# Shaping a minibinder against a Fusarium protein

The target is a fungal N-terminal domain-containing protein from Fusarium.

Target sequence: MAEIVGLIASVGTIAAAGFKAAKMISTIADELGEAGAQIIRIATDLRAVALILHELKKRLENTHKITRRVRDVAHEIISLCKADIRNVEEFLIPLTSRPGKDLGLRHKTKWLFDKAKISSRGAALDSLKLTLSLFFHTLDFIEAGEAE

Starting binder sequence: SRRARKRLYDEVEDILLDLFEEYLSLAKKARALRRRGDDGNGPGDDPEEEELKARLKKNRQRFFAVLQKFEPFQQEEEERRRRRRRRRRRRRR

Folding the sequences together gives this model.
């Protein structure tokens, strides 16, 4: 019982972090205008991941019998989500921690020219969406068996 | 029987979890390879990374194949439950 409550809280916290990061990226992209188009995809994907995590929280709150094995898998997924969201947040630090600096636009455009890091974060978010999709199918199967 | 149905659900659940845990292991390896590419001077075409992508895709296909194979059984069980509910409702009238 206490272990599932902590798991649910962790999912909620990570979902909230995802929404916050997505909002920050969207704000930065709006400030960059056309140059920000490259990162808007990351904001969209991160918002999708956050919405999926919010839905996972609701599913876990309503599931009465989750085995230890399923909880361990959920913890692994949460760890991956936390790491990937943190990587995105760290990507934003140079842009958000120095508001009002006269180097802002040049630093933002230099950051955007690092296509390898943008592609890597995008690939990680795509991988998370697939992982979460598979996990929801597993939860759907478990819930169907419980209804029997 | 009810015990046989529960045993089947438990067996399929174990198979799905086995495949999912393998998926996570492969995904972690692919993530680790990607990070090495970010830090090193590796070329864009890494055969080891391509192999992991192929294994991830094959694992996903197996996962959904198990779900698809079990789907007809779930539909039959739901229809049996609906028929039993209708018979019980008619008796109560």
């Amino acid at each position: 019982m206490a272990e599932i409550v902590g798991l649910i809280a962790s999912v909620g916290t990570i979902a909230a972090a995802g929404f916050k990061a997505a909002k920050m990226i969207s704000t930065i992209a709006d400030e960059l205008g056309e140059a920000g188009a490259q990162i808007i995809r990351i904001a969209t994907d991160l918002r999708a991941v956050a919405l999926i995590l919010h839905e996972l929280k609701k599913r876990l709150e309503n599931t009465h019998k989750i085995t230890r094995r399923v909880r361990d898998v959920a913890h692994e997924i949460i760890s991956l989500c936390k790491a990937d969201i943190r990587n995105v947040e760290e990507f934003l630090i140079p842009l958000t921690s120095r508001p009002g600096k006269d180097l802002g636009l040049r630093h933002k455009t230099k950051w955007l020219f690092d296509k390898a890091k943008i592609s890597s974060r995008g690939a990680a978010l795509d991988s998370l969406k697939l992982t979460l999709s598979l996990f929801f199918h597993t939860l759907d199967f478990i819930e169907a068996g419980e209804a029997e | 029987s009810r015990r046989a149905r529960k045993r089947l659900y438990d067996e399929v659940e174990d198979i799905l979890l086995d495949l999912f845990e393998e998926y996570l292991s492969l995904a972690k390896k692919a993530r680790a390879l990607r990070r090495r590419g970010d830090d090193g001077n590796g070329p864009g075409d890494d055969p080891e990374e391509e192999e992991l992508k192929a294994r991830l895709k094959k694992n996903r296909q197996r996962f959904f194949a198990v779900l698809q194979k079990f789907e007809p059984f779930q539909q039959e069980e739901e229809e049996r439950r609906r028929r039993r509910r209708r018979r019980r409702r008619r008796r109560r009238r």

All structures and binding effects here are model predictions, so experiments could tell a different story.

## The nonpolar middle of the interface

Step 1 assesses L17R, F20Y, L67M and Q74I; the binder is predicted to fall far short of the parent sequence, meaning the best design so far. On the parent's first helix, L17 rests against target R69, V70 and T138, while F20 sits among target V73, I77, T131, L134 and F135. A charge and a hydroxyl could be costly on this largely greasy surface, but the variant cannot be placed reliably, so its contacts are unknown.

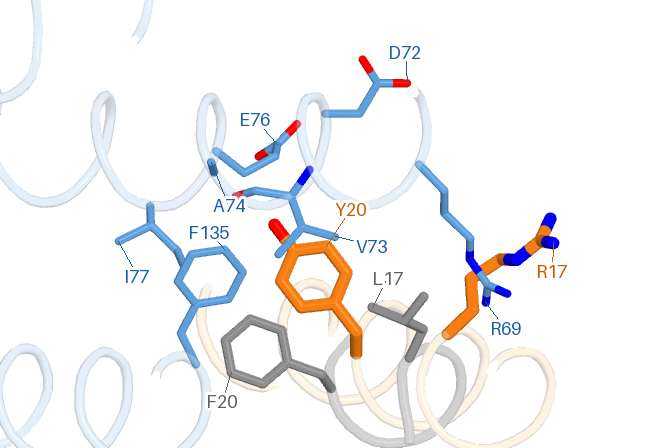
F20Y and L17R laid onto the parent's pose near target R69, V73, I77 and F135, with old side chains gray, new ones orange and target residues blue. Each close-up shows one of several predicted models, with close polar atoms joined by dashes; a bond that most other predictions lack is treated as absent in the text.

As a result of R34Y and F70R in step 2, predicted affinity is lost. Binder R34 lies against target S120, which the tyrosine only grazes. In a binder loop, R70 gains a hydrogen bond to the backbone of target H137 and leans on F141, but binder L16 shifts from target F141 to T138. The new contacts may not repay those they displace.

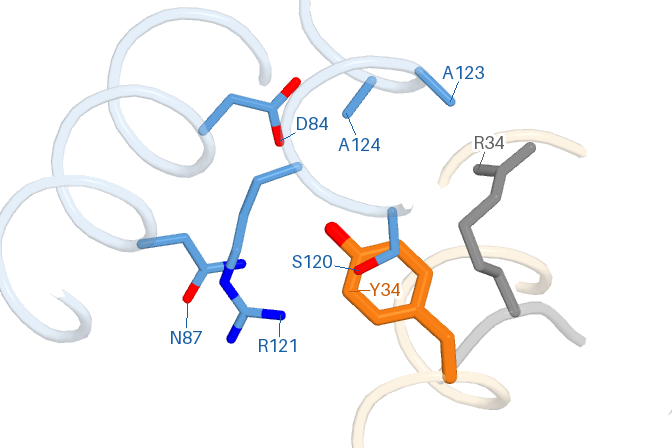
R34Y beside target S120, R121 and A124.

Under step 3's variant, L17Q, F63V, F70V and E77Y, interaction with the target is expected to be disfavoured. Binder Q17 loses leucine's contact with target T138, and V63, on the second helix, keeps target L134 but no longer reaches H137. Binder V70 settles against target F141 and Y77 finds target A144 and A147, apparently too little to offset thinner packing in the middle.

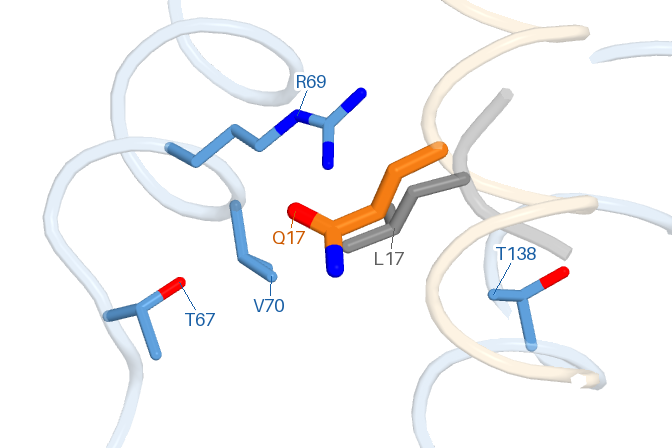
L17Q near target R69, V70 and T138.

Against the parent sequence, step 4's L16W, Y23G, R60V and F64T likely lose heavily on predicted binding. The tryptophan lies on target H137 and T138 instead of F141. The smaller residues at binder positions 23, 60 and 64 let go of the target helix around L134, and binder F63 and L67 lose target H137 too. Uncovering that helix is a plausible cause.

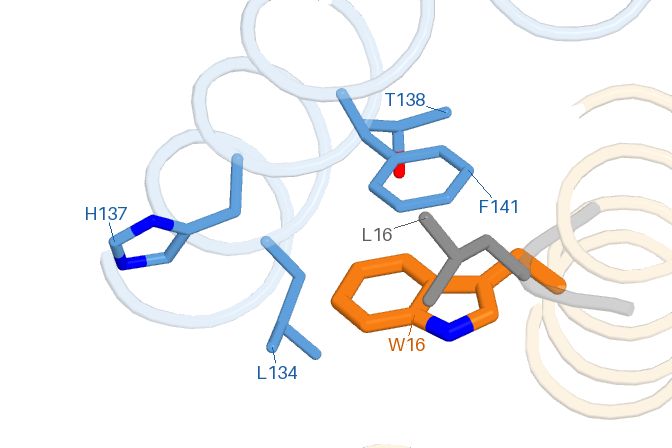
L16W among target L134, H137, T138 and F141.

Step 5 assesses R2N, L17Y, R60M and L67R; the modelled binder underperforms the parent sequence by a wide margin. No dependable bound arrangement emerges to explain why. Tyrosine may be too bulky where L17 meets target V70, and arginine may be a poor substitute for L67 against target H137. The starting design remains the parent.

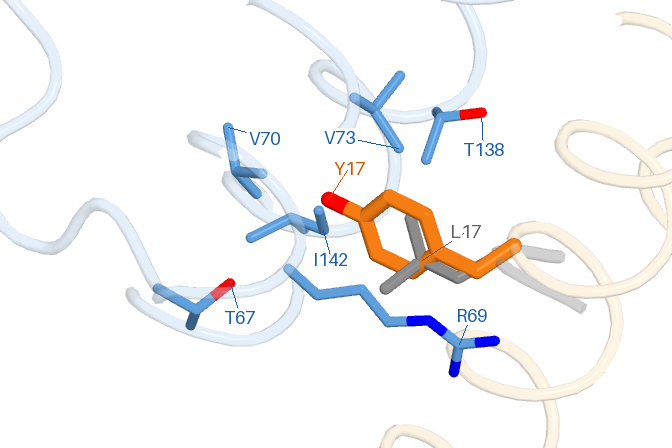
L17Y near target R69, V70, V73 and T138.

## Along the first helix

As a result of K6R and G37R in step 6, predicted affinity is gained, and both mutations enter the parent sequence. Neither position holds a lasting contact with the target before or after, so contacts do not explain the gain. Arginine favours a helix much more than glycine does, which might steady the first helix, but the mutations are not tested apart.

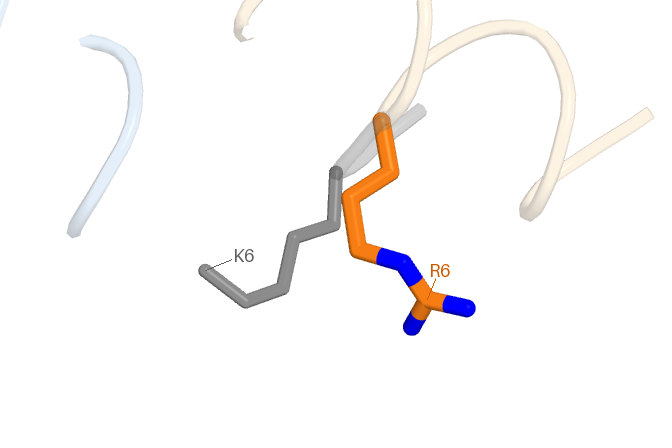
K6R on the binder, with no target residue close enough to be drawn.

Under Y9S and L16D in step 7, the computed interaction is strongly disfavoured. Binder Y9 spreads across target F141, G145 and E148, whereas serine merely brushes the first two. D16 gives up target F141 and hydrogen bonds to T138, and binder E13 slips off F141 as well. The target's aromatic ring probably needs nonpolar cover, which neither short polar side chain supplies.

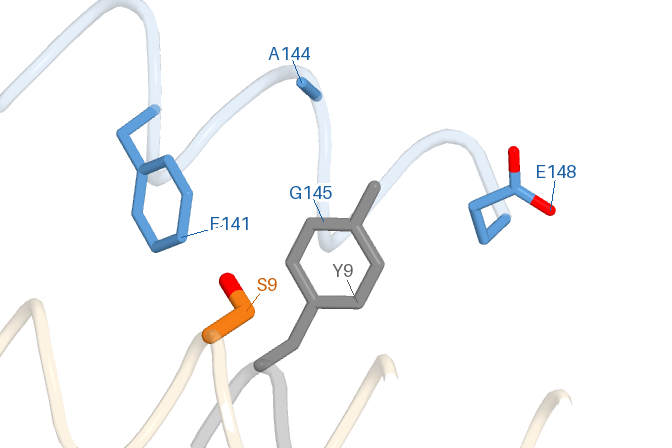
Y9S beside target F141, G145 and E148.

Against the parent sequence, step 8's Y23D and L24I likely tie on predicted binding, and neither is kept. Binder D23 still touches target L134 and trades packing on T131 for a hydrogen bond, while binder R60 gains hydrogen bonds to target S127 and T131. Position 24 shifts from target I77 to E76 and L80. The polar links may make up for the missing ring.

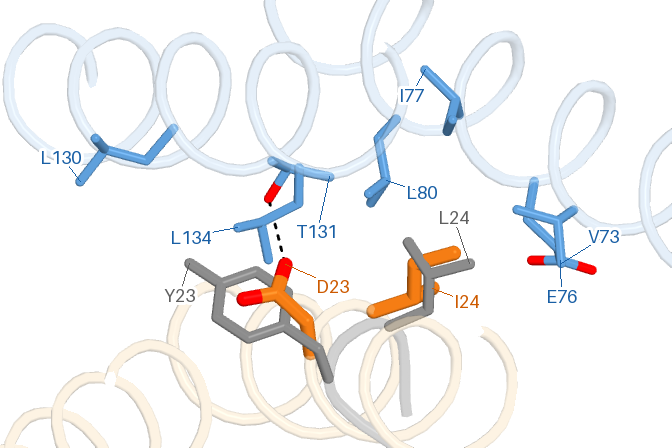
L24I and Y23D with target E76, I77, L80, T131 and L134.

Step 9 assesses L16H, F20L, E21D and D38Q; the binder is predicted to underperform the parent sequence. H16 touches target T138 as well as F141, while L20 keeps target V73, L134 and F135 but drops I77 and T131. D21 retains the salt bridge to target R69 yet sits near the like charge of target E76, and Q38 forfeits a salt bridge to target R121. Poorer charge pairing could contribute, though no single mutation can be blamed.

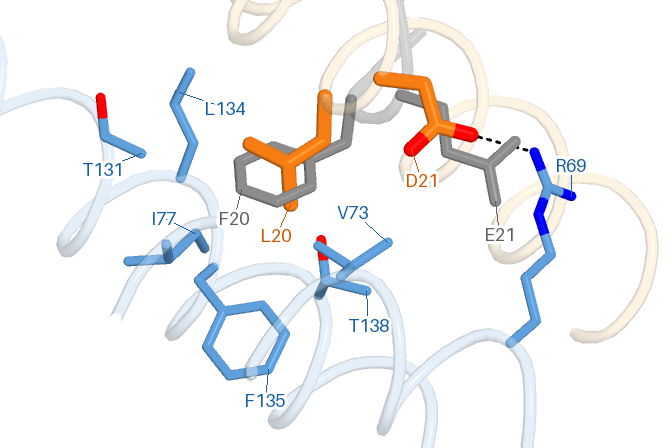
F20L and E21D near target R69, V73, L134 and F135.

## The charged flank around target R69 and E76

As a result of K28E and R60G in step 10, predicted affinity falls sharply. Binder K28 pairs with target E76 and lies along L80; glutamate breaks the pair and hardly reaches the leucine. R60 only skims target L130 and L134 in this parent, and glycine makes no lasting contact. Both the charge reversal and a more flexible second helix could be at fault.

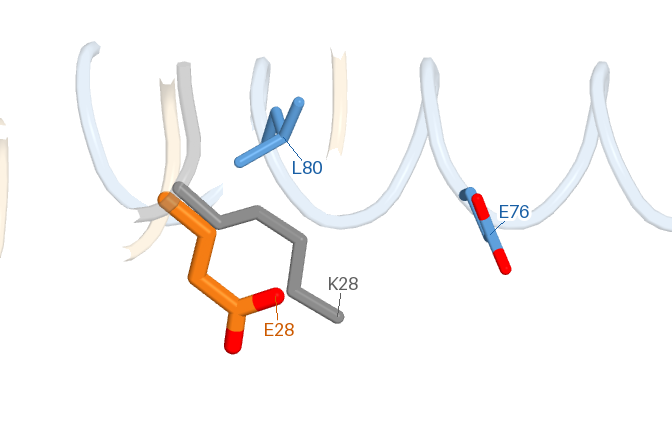
K28E beside target E76 and L80.

Under E13Y, L17S, L24S and R35K in step 11, interaction is expected to be heavily disfavoured. In the parent, E13 rests on target F141 and I142, L17 on the patch around target V70, and L24 on target I77, while R35 stays clear. The variant's placement is too uncertain to read, but swapping leucines for serines presumably removes useful nonpolar surface.

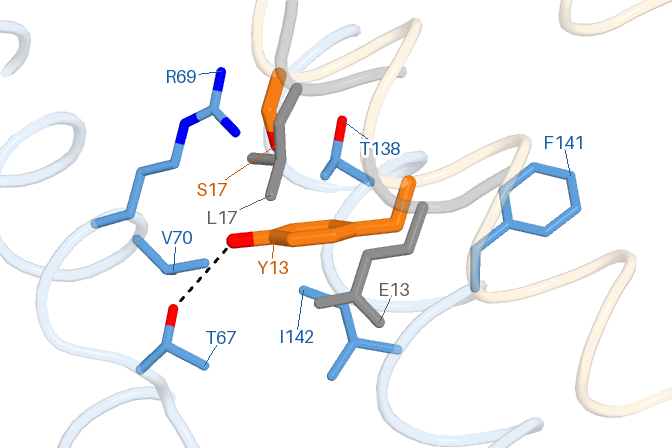
E13Y and L17S near target R69, V70, F141 and I142.

Against the parent sequence, step 12's E13A and D14A likely lose on modelled binding. Binder A13 scarcely reaches target F141 and I142, and A14 cannot form the salt bridge to target R69. The two acids seem to do different jobs, with aspartate supplying charge and glutamate offering the length of its side chain for packing.

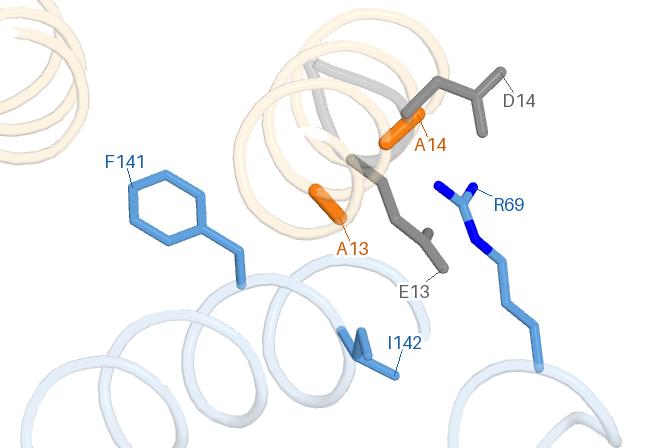
E13A and D14A with target R69, F141 and I142.

## The patches around target L80 and H137

Step 13 assesses D18Q, K28S, R34L and F63W; the binder is predicted to do worse than the parent sequence. Q18 and S28 give up salt bridges to target R69 and E76 respectively, S28 also leaves target L80, and L34 leaves target S120. Binder W63 still meets target L134 and H137, so the contacts point more toward losses along the first helix.

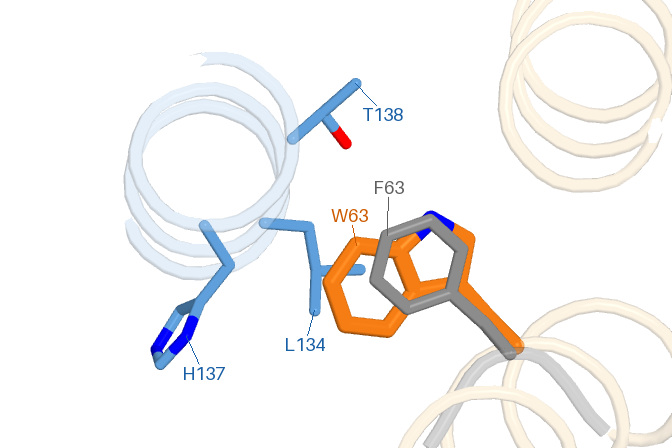
F63W beside target L134, H137 and T138.

As a result of Y9F, F20L, A27V and K28F in step 14, predicted affinity rises, and all four join the parent sequence. F9 keeps tyrosine's partners, suggesting the hydroxyl is dispensable, and L20 again sits on target V73, L134 and F135. V27 reaches target L80, which alanine does not, and F28 replaces the salt bridge with packing against target E76 and L80. Binder R31 moves from target L80 to A124, hydrogen bonding to its backbone. Better nonpolar cover of L80 is a reasonable explanation, though the credit belongs to the set.

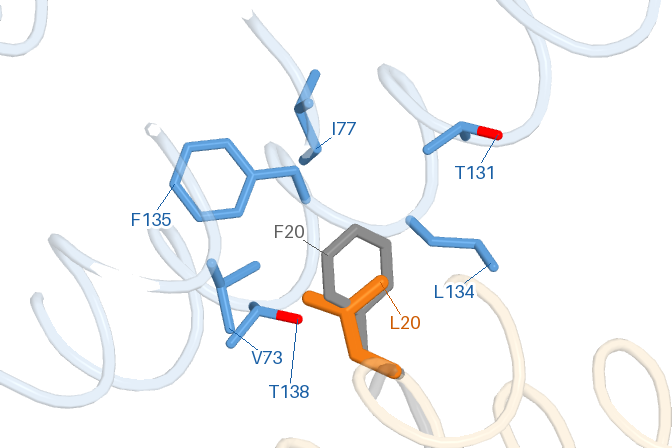
F20L among target V73, I77, L134 and F135.

Under F63W and F64L in step 15, the computed interaction is strongly disfavoured. Both binder phenylalanines lie against target L134 and H137; W63 keeps only L134, and L64 disengages. Farther away, binder F28 loses target E76 and D38 loses its hydrogen bond to target S120. The original rings may help seat the whole binder.

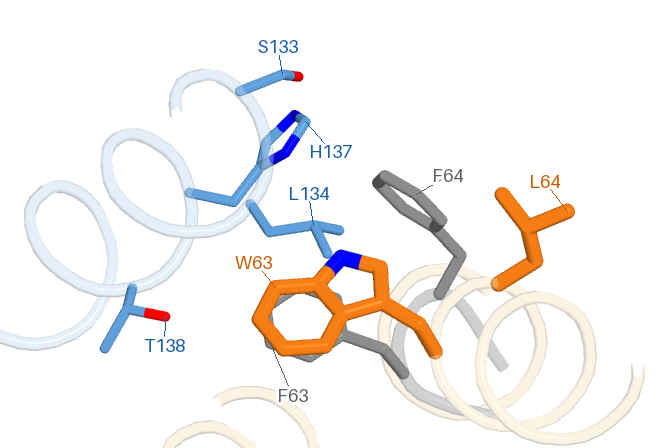
F63W and F64L near target S133, L134, H137 and T138.

## What this target wants from a binder

The best design overall comes from step 14 and carries K6R, Y9F, F20L, A27V, K28F and G37R. It is predicted to bind better than the start, with a confidently modelled interface.

Final binder sequence: SRRARRRLFDEVEDILLDLLEEYLSLVFKARALRRRRDDGNGPGDDPEEEELKARLKKNRQRFFAVLQKFEPFQQEEEERRRRRRRRRRRRRR

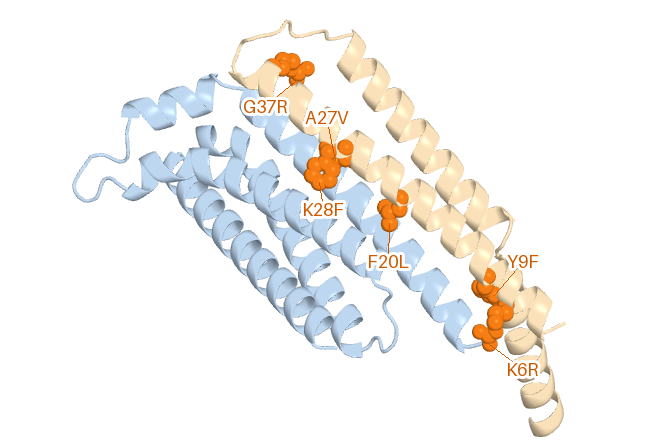
The final complex, with the target pale blue, the binder pale orange and side chains that differ from the start as orange spheres.

The predictions favour a long nonpolar stripe on the binder's first helix. An aromatic ring at position 9, with V12, E13 and L16, covers target F141. Leucine at 17 meets target V70 and T138, leucine or phenylalanine at 20 fits between target V73 and L134, and L24 rests on target I77. Valine at 27 and phenylalanine at 28 cover target L80. On the second helix, F63, F64 and L67 hold the surface around target L134 and H137.

Around that stripe, the predictions favour matched charges: acids at binder positions 14, 18 and 21 for target R69, arginine at 31 for target D84, and aspartate at 38 for target R121. The salt bridge to target E76 appears replaceable when packing takes its place.

The changes to avoid are polar or bulky replacements for binder L16 and L17, smaller side chains at 9, 13, 63 and 64, and an acid at 28 facing target E76. Each appears only alongside other mutations, so these cautions are inferences from the predictions for whole variants.